# Substitutions in a minibinder for a Rhizobium transcriptional regulator

Target, a transcriptional regulator protein from Rhizobium (possibly one domain of it): MRRKKADVPTKALTPEDFFDLVHLPLKQELTSEDIRSIRRAVASSCKEFERLFQVPARTMEAYEQGRRKPDAATRALLIVIAKEPDAVKRALSPLPPWAL

Starting minibinder, 91 residues: MSEEESPEERRLSERLLRVLIAVVIDRSGDLPPEVLEVLRRFRRAIRRGDREEGDRAAAELKRVIRRVRDPEAADLLEILIEVYEELLRRS

Predicted complex (target, then binder):
């Protein structure tokens, strides 16, 4: 059995890489680079981010490139995703019909 | 004209509101019981589309937020109220 041998030194996210993100004030303005850092911390692509957090991938791409700025509600959600990604995933998980 | 909210934007805002409520409740097991009670009423009102009860719950949440000692929890609640009021203004 043969595994893919990628000897590229990956810039794996360490706990220190998340440190600034989890301490962002909830009302702080986000640069496009901040938004890209948040997305990369929780998803490998904007398409995967859409699958996990239900923000359209094209919208996330526009945010990361600085072509659009998120409104206050979306900015707050991005910061909460950075701070509590598992809580957001749980809140967005589909419920069985009988649980509604 | 460009200020008018599209149906897609309205659906996203409503989803964000429900997510924020769920995160506050999930994260904030240590909130005062009266704040938790208001949040549960608020969640129910939003799920039912009950605007009158939602407005009442939001107003009451503004009053009880002063009893929240965790500043991050208080900030989440302030954002929750702001999102709700923006949805009302545009509906």

The site on the target is largely helical. It includes the nonpolar residues Leu26, Val55, Ala73, Ala76, Leu77, Val80, Ala87, Val88, Ala91 and Leu92, along with the charged Lys27, Arg68, Asp71, Lys83, Glu84 and Arg90.

Every structure and outcome described here is computed, and none is measured. Substitutions are always in the binder, and each design is compared with the baseline, the best design up to that point. The first baseline is the starting sequence, which the calculation cannot place confidently on the target.

## Design 1: E8S + R15K + D75E + L76I

Glu8 and Arg15 lie in the binder's helix 1, and Asp75 and Leu76 in helix 4. None has a known target contact. The calculation rates this design about level with the baseline, so it is not kept. Its placement remains uncertain after these mostly conservative changes.

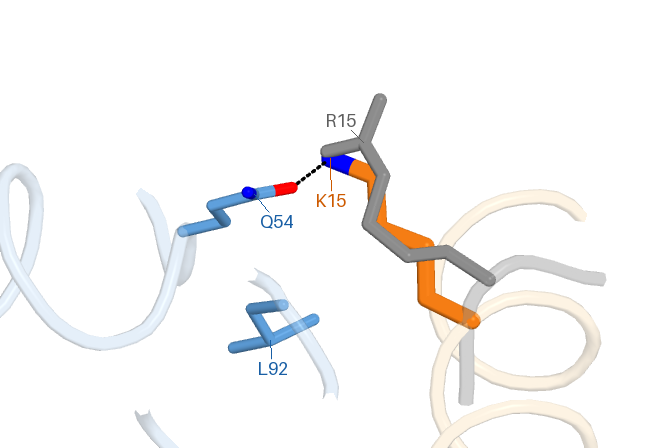
R15K near target Gln54 and Leu92, with the old side chain gray, the new one orange and target residues blue, as in all close-ups. Only one of the repeated predictions is pictured each time, with dashes for its possible hydrogen bonds; some don't hold up in repeat predictions, and the text doesn't count them.

## Design 2: R27I + E78R + I79L + E82Y

Arg27 in helix 1 and Glu78, Ile79 and Glu82 in helix 4 likewise have no assignable partners. Expected binding is essentially unchanged, and the baseline stays. The substitutions remove or reverse charges without yielding a reliable pose.

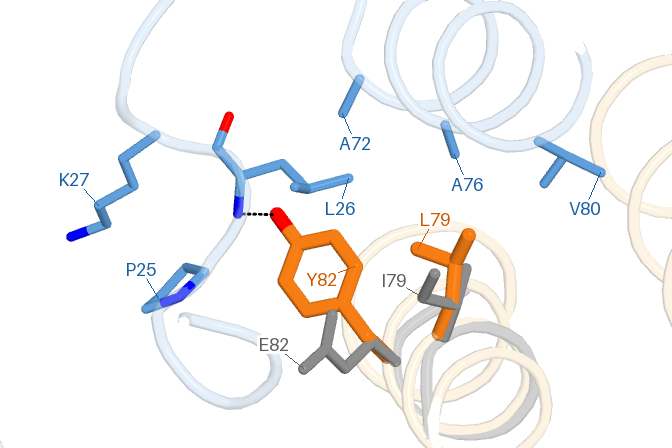
I79L and E82Y near target Pro25, Leu26, Lys27 and Val80, with the old binder overlaid on the new pose.

## Design 3: A22H + V23L + D75I + E82R

Ala22 and Val23 in helix 1 grow larger, while helix 4 loses the acids Asp75 and Glu82, all with contacts still undefined. This combination is disfavored by the calculation. With neither version confidently docked, there are no contacts to explain why.

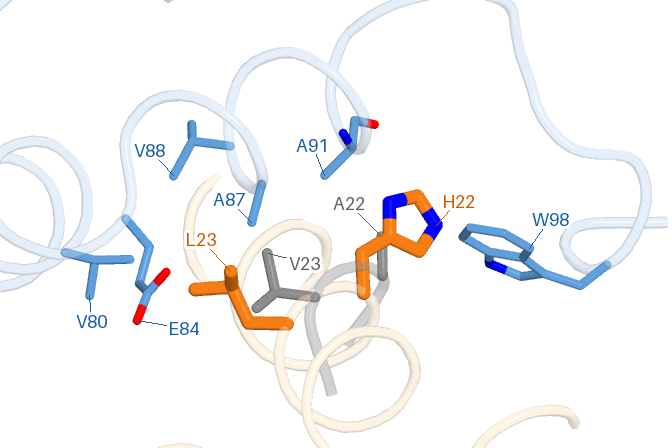
V23L and A22H near target Glu84, Ala87, Val88 and Ala91, with the old binder overlaid on the new pose.

## Design 4: V19M + L20N + D75F + E82P

Val19 and Leu20 of helix 1 change along with Asp75 and Glu82, again without established partners. The result is expected to be a weaker binder, and its position is also unresolved. Proline tends to disrupt helices, so Pro82 is a plausible but unproven cause.

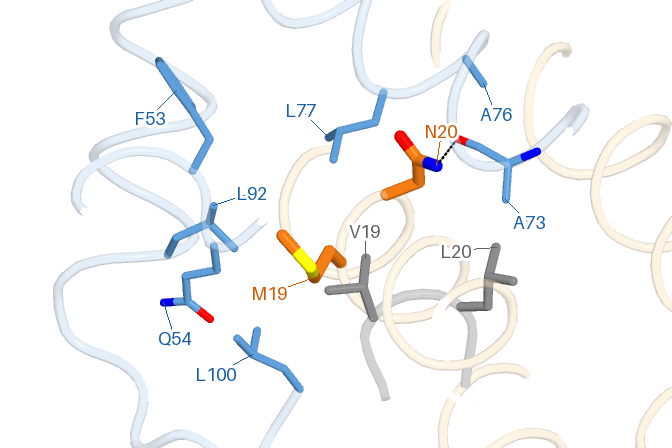
V19M and L20N near target Ala73, Ala76, Leu77 and Leu92.

## Design 5: D75R + L76F

Asp75 reverses its charge and Leu76 becomes aromatic, and neither has defined contacts beforehand. The calculation shows no real preference, leaving the starting sequence as the baseline. The new pair does not settle the binder on the target.

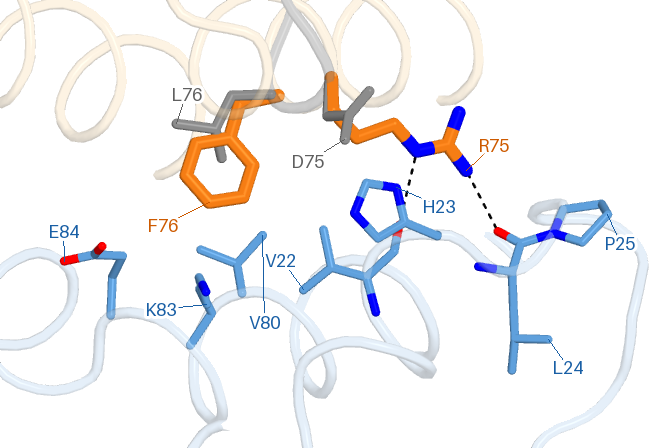
L76F and D75R near target Pro25, Val80, Lys83 and Glu84, with the old binder overlaid on the new pose.

## Design 6: L76Y

Leu76, still without an identifiable partner, is the only residue replaced. The design is favored by the calculation and becomes the baseline. A confident pose now appears, with Tyr76 resting against the target's Leu26 and Val80. Tyrosine probably suits this spot because its ring covers nonpolar surface while its hydroxyl tolerates polar surroundings. Phenylalanine gave no such pose in design 5, although D75R accompanied it.

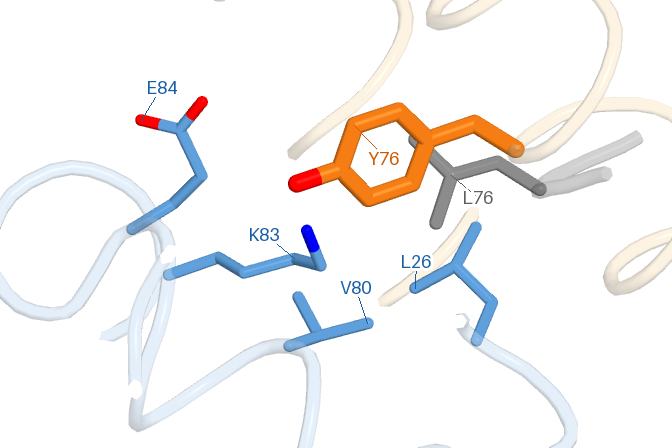
L76Y near target Leu26, Val80, Lys83 and Glu84.

## Design 7: E9Y + D75M + Y76I + E82D

In the baseline, binder Glu9 and Glu82 form salt bridges with the target's Arg68 and Lys27, respectively. Asp75 grazes target Leu26, and Tyr76 lies against Leu26 and Val80. Weaker binding is expected from this variant, which has no dependable pose. Losing the tyrosine ring is a likely contributor, though both salt-bridging residues change too.

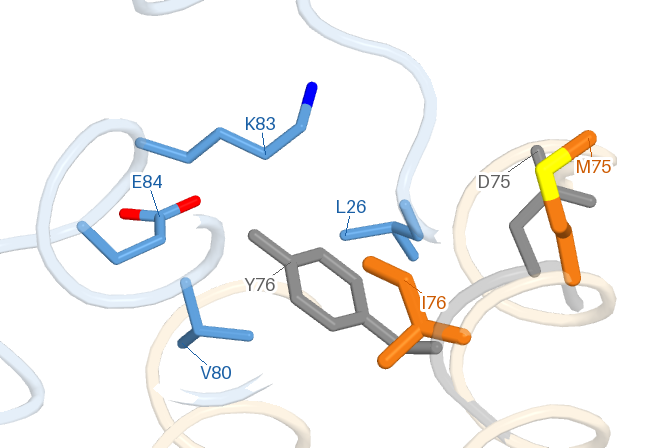
Y76I and D75M near target Leu26, Val80, Lys83 and Glu84, with the variant overlaid on the earlier pose.

## Design 8: E8Y + V23Y

Binder Glu8 sits against the target's Pro56, and binder Val23 against its Ala87. The calculation disfavors the double tyrosine and can no longer place the binder confidently. A large ring may crowd the close fit at Ala87, or the acid at position 8 may be missed.

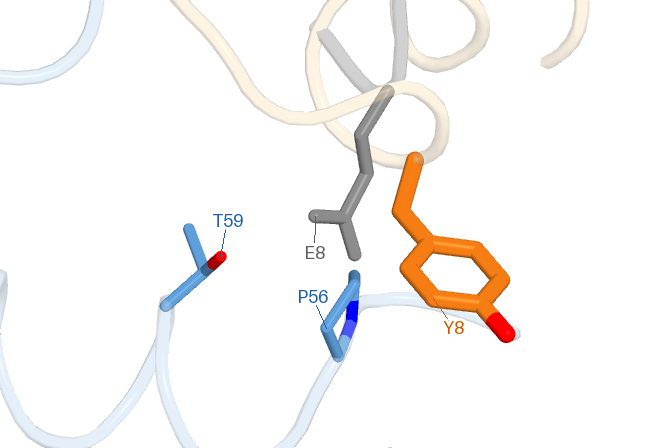
E8Y near target Pro56 and Thr59.

## Design 9: R47A

Arg47, in the binder's helix 2, makes no persistent contact with the target. Expected binding hardly moves, and the substitution is not retained. Ala47 also has no steady partner, consistent with a position outside the interface. Elsewhere, binder Glu8 leaves target Pro56, and binder Glu72 comes near the similarly charged target Glu84.

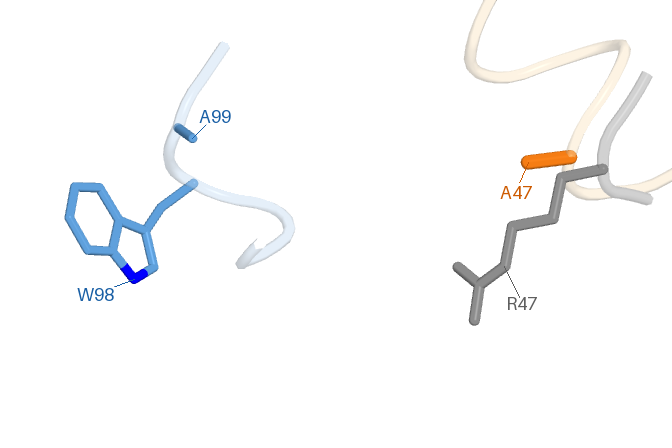
R47A with target Trp98 and Ala99.

## Design 10: L20A + Y76F

Binder Leu20 only brushes the target's Val80, while Tyr76 covers its Leu26 and Val80. This design is expected to be a much weaker binder. The confident pose disappears. The missing hydroxyl may be responsible, but shrinking Leu20 could also loosen the binder's own helix packing.

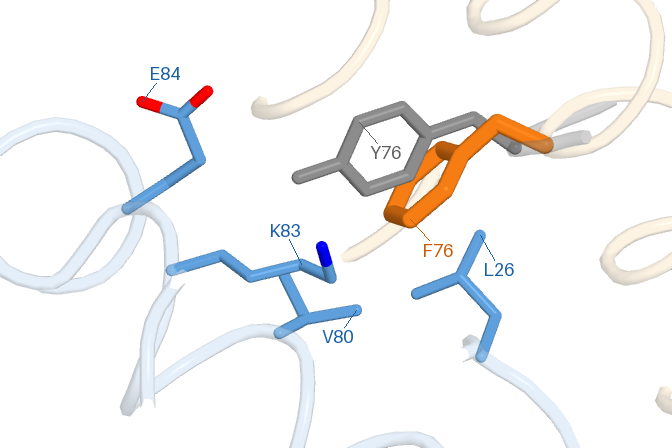
Y76F near target Leu26, Val80, Lys83 and Glu84, with the variant overlaid on the earlier pose.

## Design 11: A22V + D75Y

Binder Ala22 meets the target's Ala91, and Asp75 lightly touches its Leu26. The pair is disfavored by the calculation, and the docking becomes uncertain. An alanine-to-alanine contact probably leaves little room for valine, although the bulky Tyr75 could equally be at fault.

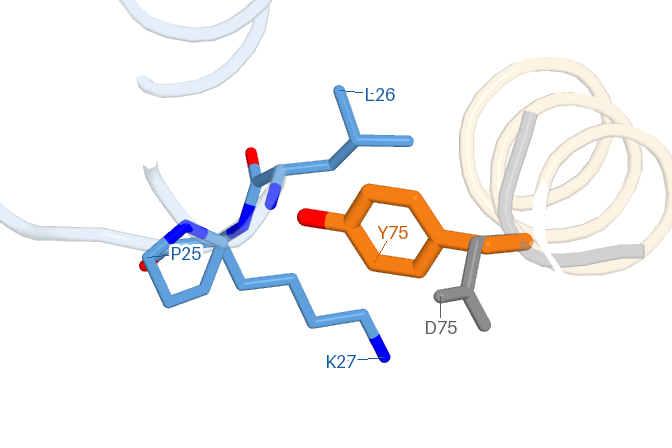
D75Y near target Pro25, Leu26 and Lys27, with the variant overlaid on the earlier pose.

## Design 12: E72L

Glu72 in helix 4 forms a salt bridge with the target's Lys83. The calculation neither favors nor disfavors its replacement, so glutamate stays. Leu72 gives up the bridge and only skims target Glu84. The bridge may be worth little because that acidic neighbor offsets the attraction.

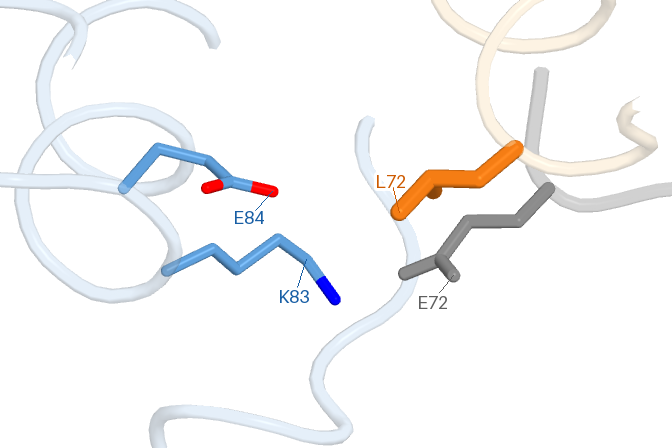
E72L near target Lys83 and Glu84.

## Design 13: E9N + V23I

Binder Glu9 pairs with the target's Arg68, and Val23 rests on its Ala87. The design is expected to be a stronger binder, and both substitutions enter the baseline. Asn9 lies against target Asp71, which a neutral amide should tolerate better than an acid. Ile23 keeps the Ala87 contact with slightly more nonpolar surface. The two effects cannot be separated.

Binder Leu12 also gains contact with target Thr74, and binder Tyr76 with target Glu84. Meanwhile, binder Glu72 approaches that same acid, and binder Asp26 loses its salt bridge to target Arg90.

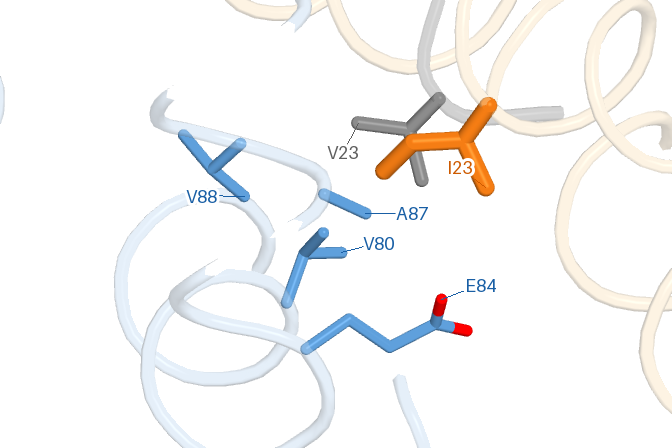
V23I near target Val80, Glu84, Ala87 and Val88.

## Design 14: E86Q

Glu86 in helix 4 has no lasting target contact. Neutralizing it is disfavored by the calculation, so the baseline stands. Gln86 faintly touches the target's Asp71 and Ala73, and binder Tyr76 stops packing against target Glu84. The contacts do not explain how this distant change arises.

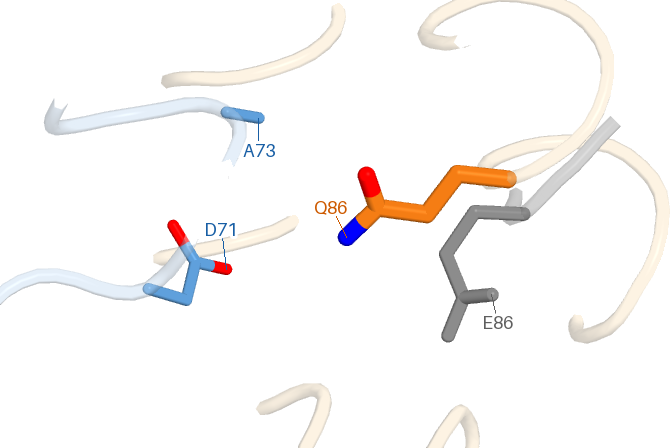
E86Q near target Asp71 and Ala73.

## Design 15: E3W + E8Q + R15N + Y76F

Binder Glu3 grazes the target's Asp71. Glu8 contacts target Pro56, hydrogen-bonds to Thr59 and forms a salt bridge with Arg68. Arg15 hydrogen-bonds to target Gln54 and lies against Leu92, while Tyr76 touches target Leu26 and hydrogen-bonds to Glu84.

Far weaker binding is expected, and no reliable pose survives. Gln8 lacks the charge for a salt bridge and Phe76 lacks the hydroxyl for a hydrogen bond, so several losses probably add up.

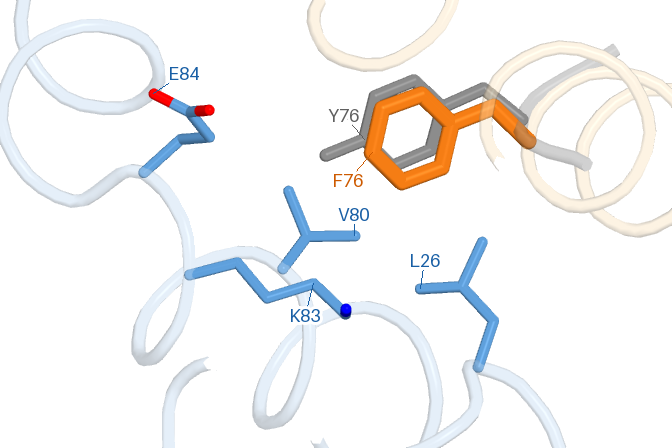
Y76F near target Leu26, Val80, Lys83 and Glu84.

## Design 16: E8H + N9Y

Binder Glu8 engages the target's Pro56, Thr59 and Arg68, and Asn9 sits against its Asp71. The calculation strongly disfavors this design and finds no convincing placement. Histidine cannot supply the negative charge that suits Arg68, and two adjacent rings may be too bulky here.

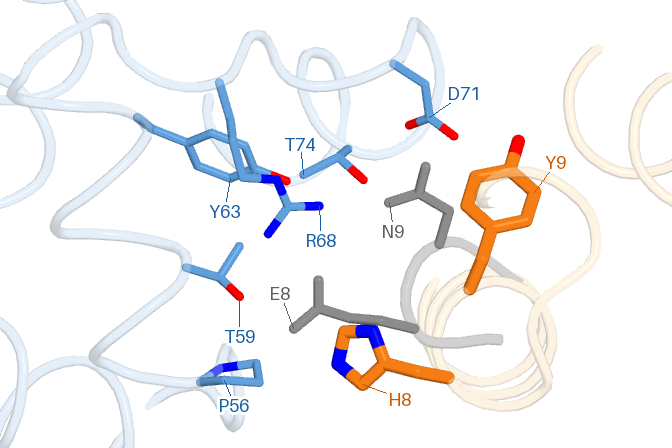
N9Y and E8H near target Pro56, Thr59, Arg68 and Asp71, with the variant overlaid on the earlier pose.

## Design 17: S13A + D26E + A57T + D75E

Binder Ser13 and Asp75 make glancing contact with the target's Ala73 and Leu26, respectively. Asp26 in helix 1 and Ala57 in helix 3 have no steady partners. Together the substitutions are favored by the calculation, and all are carried forward.

Binder Glu26 forms a salt bridge with target Arg90, while Glu75 packs against target Leu26 and hydrogen-bonds to its backbone. Ala13 and Thr57 show no change in contacts. The longer reach of glutamate is the likely benefit, though no substitution is isolated. D75E brought no gain in design 1, so it may help only once the binder is seated.

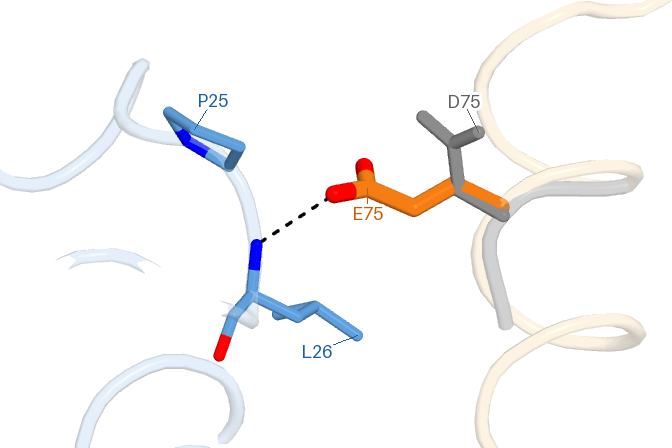
D75E near target Pro25 and Leu26.

## Design 18: R15V + R90Y

Binder Arg15 hydrogen-bonds to the backbone of the target's Gln54 and packs against Gln54 and Leu92. The binder's Arg90, in helix 4, forms a salt bridge with target Asp71. The variant is expected to be a stronger binder and becomes the baseline.

Val15 nestles against target Leu77 and Leu92, whereas Tyr90 has no steady contact. A compact nonpolar side chain probably suits these leucines better than the arginine, lysine or asparagine seen here earlier, but R90Y may also contribute.

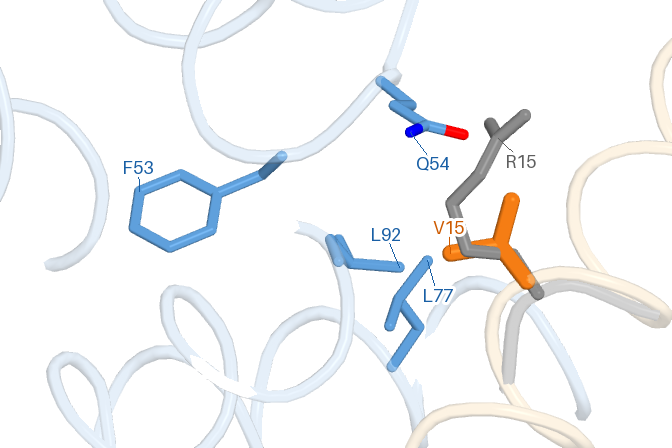
R15V near target Phe53, Gln54, Leu77 and Leu92.

## Design 19: R27M + E75Q

Binder Arg27 forms a salt bridge with the target's Glu84. Glu75 packs against target Pro25 and Leu26 and hydrogen-bonds to the Leu26 backbone. Removing both charges is heavily disfavored by the calculation, and the baseline is kept.

The binder shifts, putting Met27 against target Leu13 and Gln75 in slight contact with target Pro15. Binder Tyr76 leaves target Leu26, and binder Glu72 leaves target Lys83 and Glu84. One or both of the original charged residues probably helps fix the orientation.

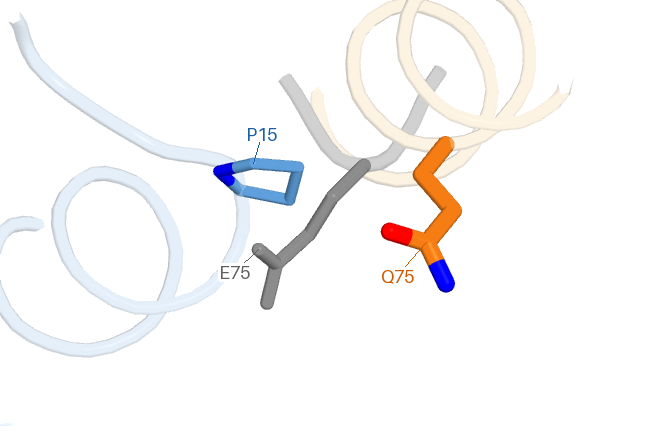
E75Q and target Pro15, with the old binder overlaid on the new pose.

## The best design

Design 18 is the best overall, carrying E9N + S13A + R15V + V23I + D26E + A57T + D75E + L76Y + R90Y. It has a confidently modelled interface and is expected to be a far stronger binder than the starting sequence.

Final sequence: MSEEESPENRRLAEVLLRVLIAIVIERSGDLPPEVLEVLRRFRRAIRRGDREEGDRTAAELKRVIRRVRDPEAAEYLEILIEVYEELLRYS

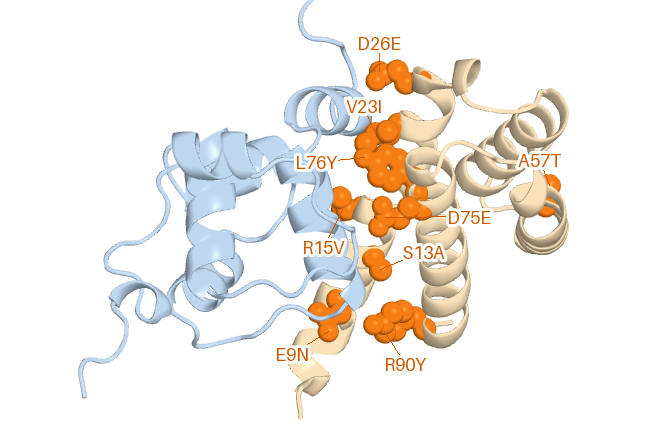
The final complex, with the target pale blue, the binder pale orange and side chains that differ from the start as orange spheres.

## What the target wants from a binder

The predictions favor a nonpolar stripe of small to medium side chains along helix 1. Binder Leu12 meets target Val55 and Thr74, while Val15, Leu16 and Val19 cover the surface formed by target Ala73, Ala76, Leu77, Val88 and Leu92. Binder Ala22 and Ile23 fit against target Ala91 and Ala87.

On helix 4, they favor tyrosine at position 76, the only substitution shown to help by itself. Its ring lies on target Leu26 and its hydroxyl bonds to target Glu84. Binder Glu75 and Ile79 surround the same leucine.

Complementary charges line the edges of the favored model. Binder Glu5 and Glu8 pair with target Arg68, Glu26 with target Arg90, Arg27 with target Glu84, and Glu82 with target Lys27. A small neutral residue at binder position 9 faces target Asp71. Not every salt bridge is needed, as those from binder positions 72 and 90 can be given up.

The predictions disfavor replacing Tyr76 or neutralizing Glu86, even though Glu86 ends up near the target's Asp71. They also disfavor designs that put rings at binder positions 8, 9, 22, 23 or 75, or that neutralize Arg27 and Glu75 together, though this evidence comes from combined substitutions.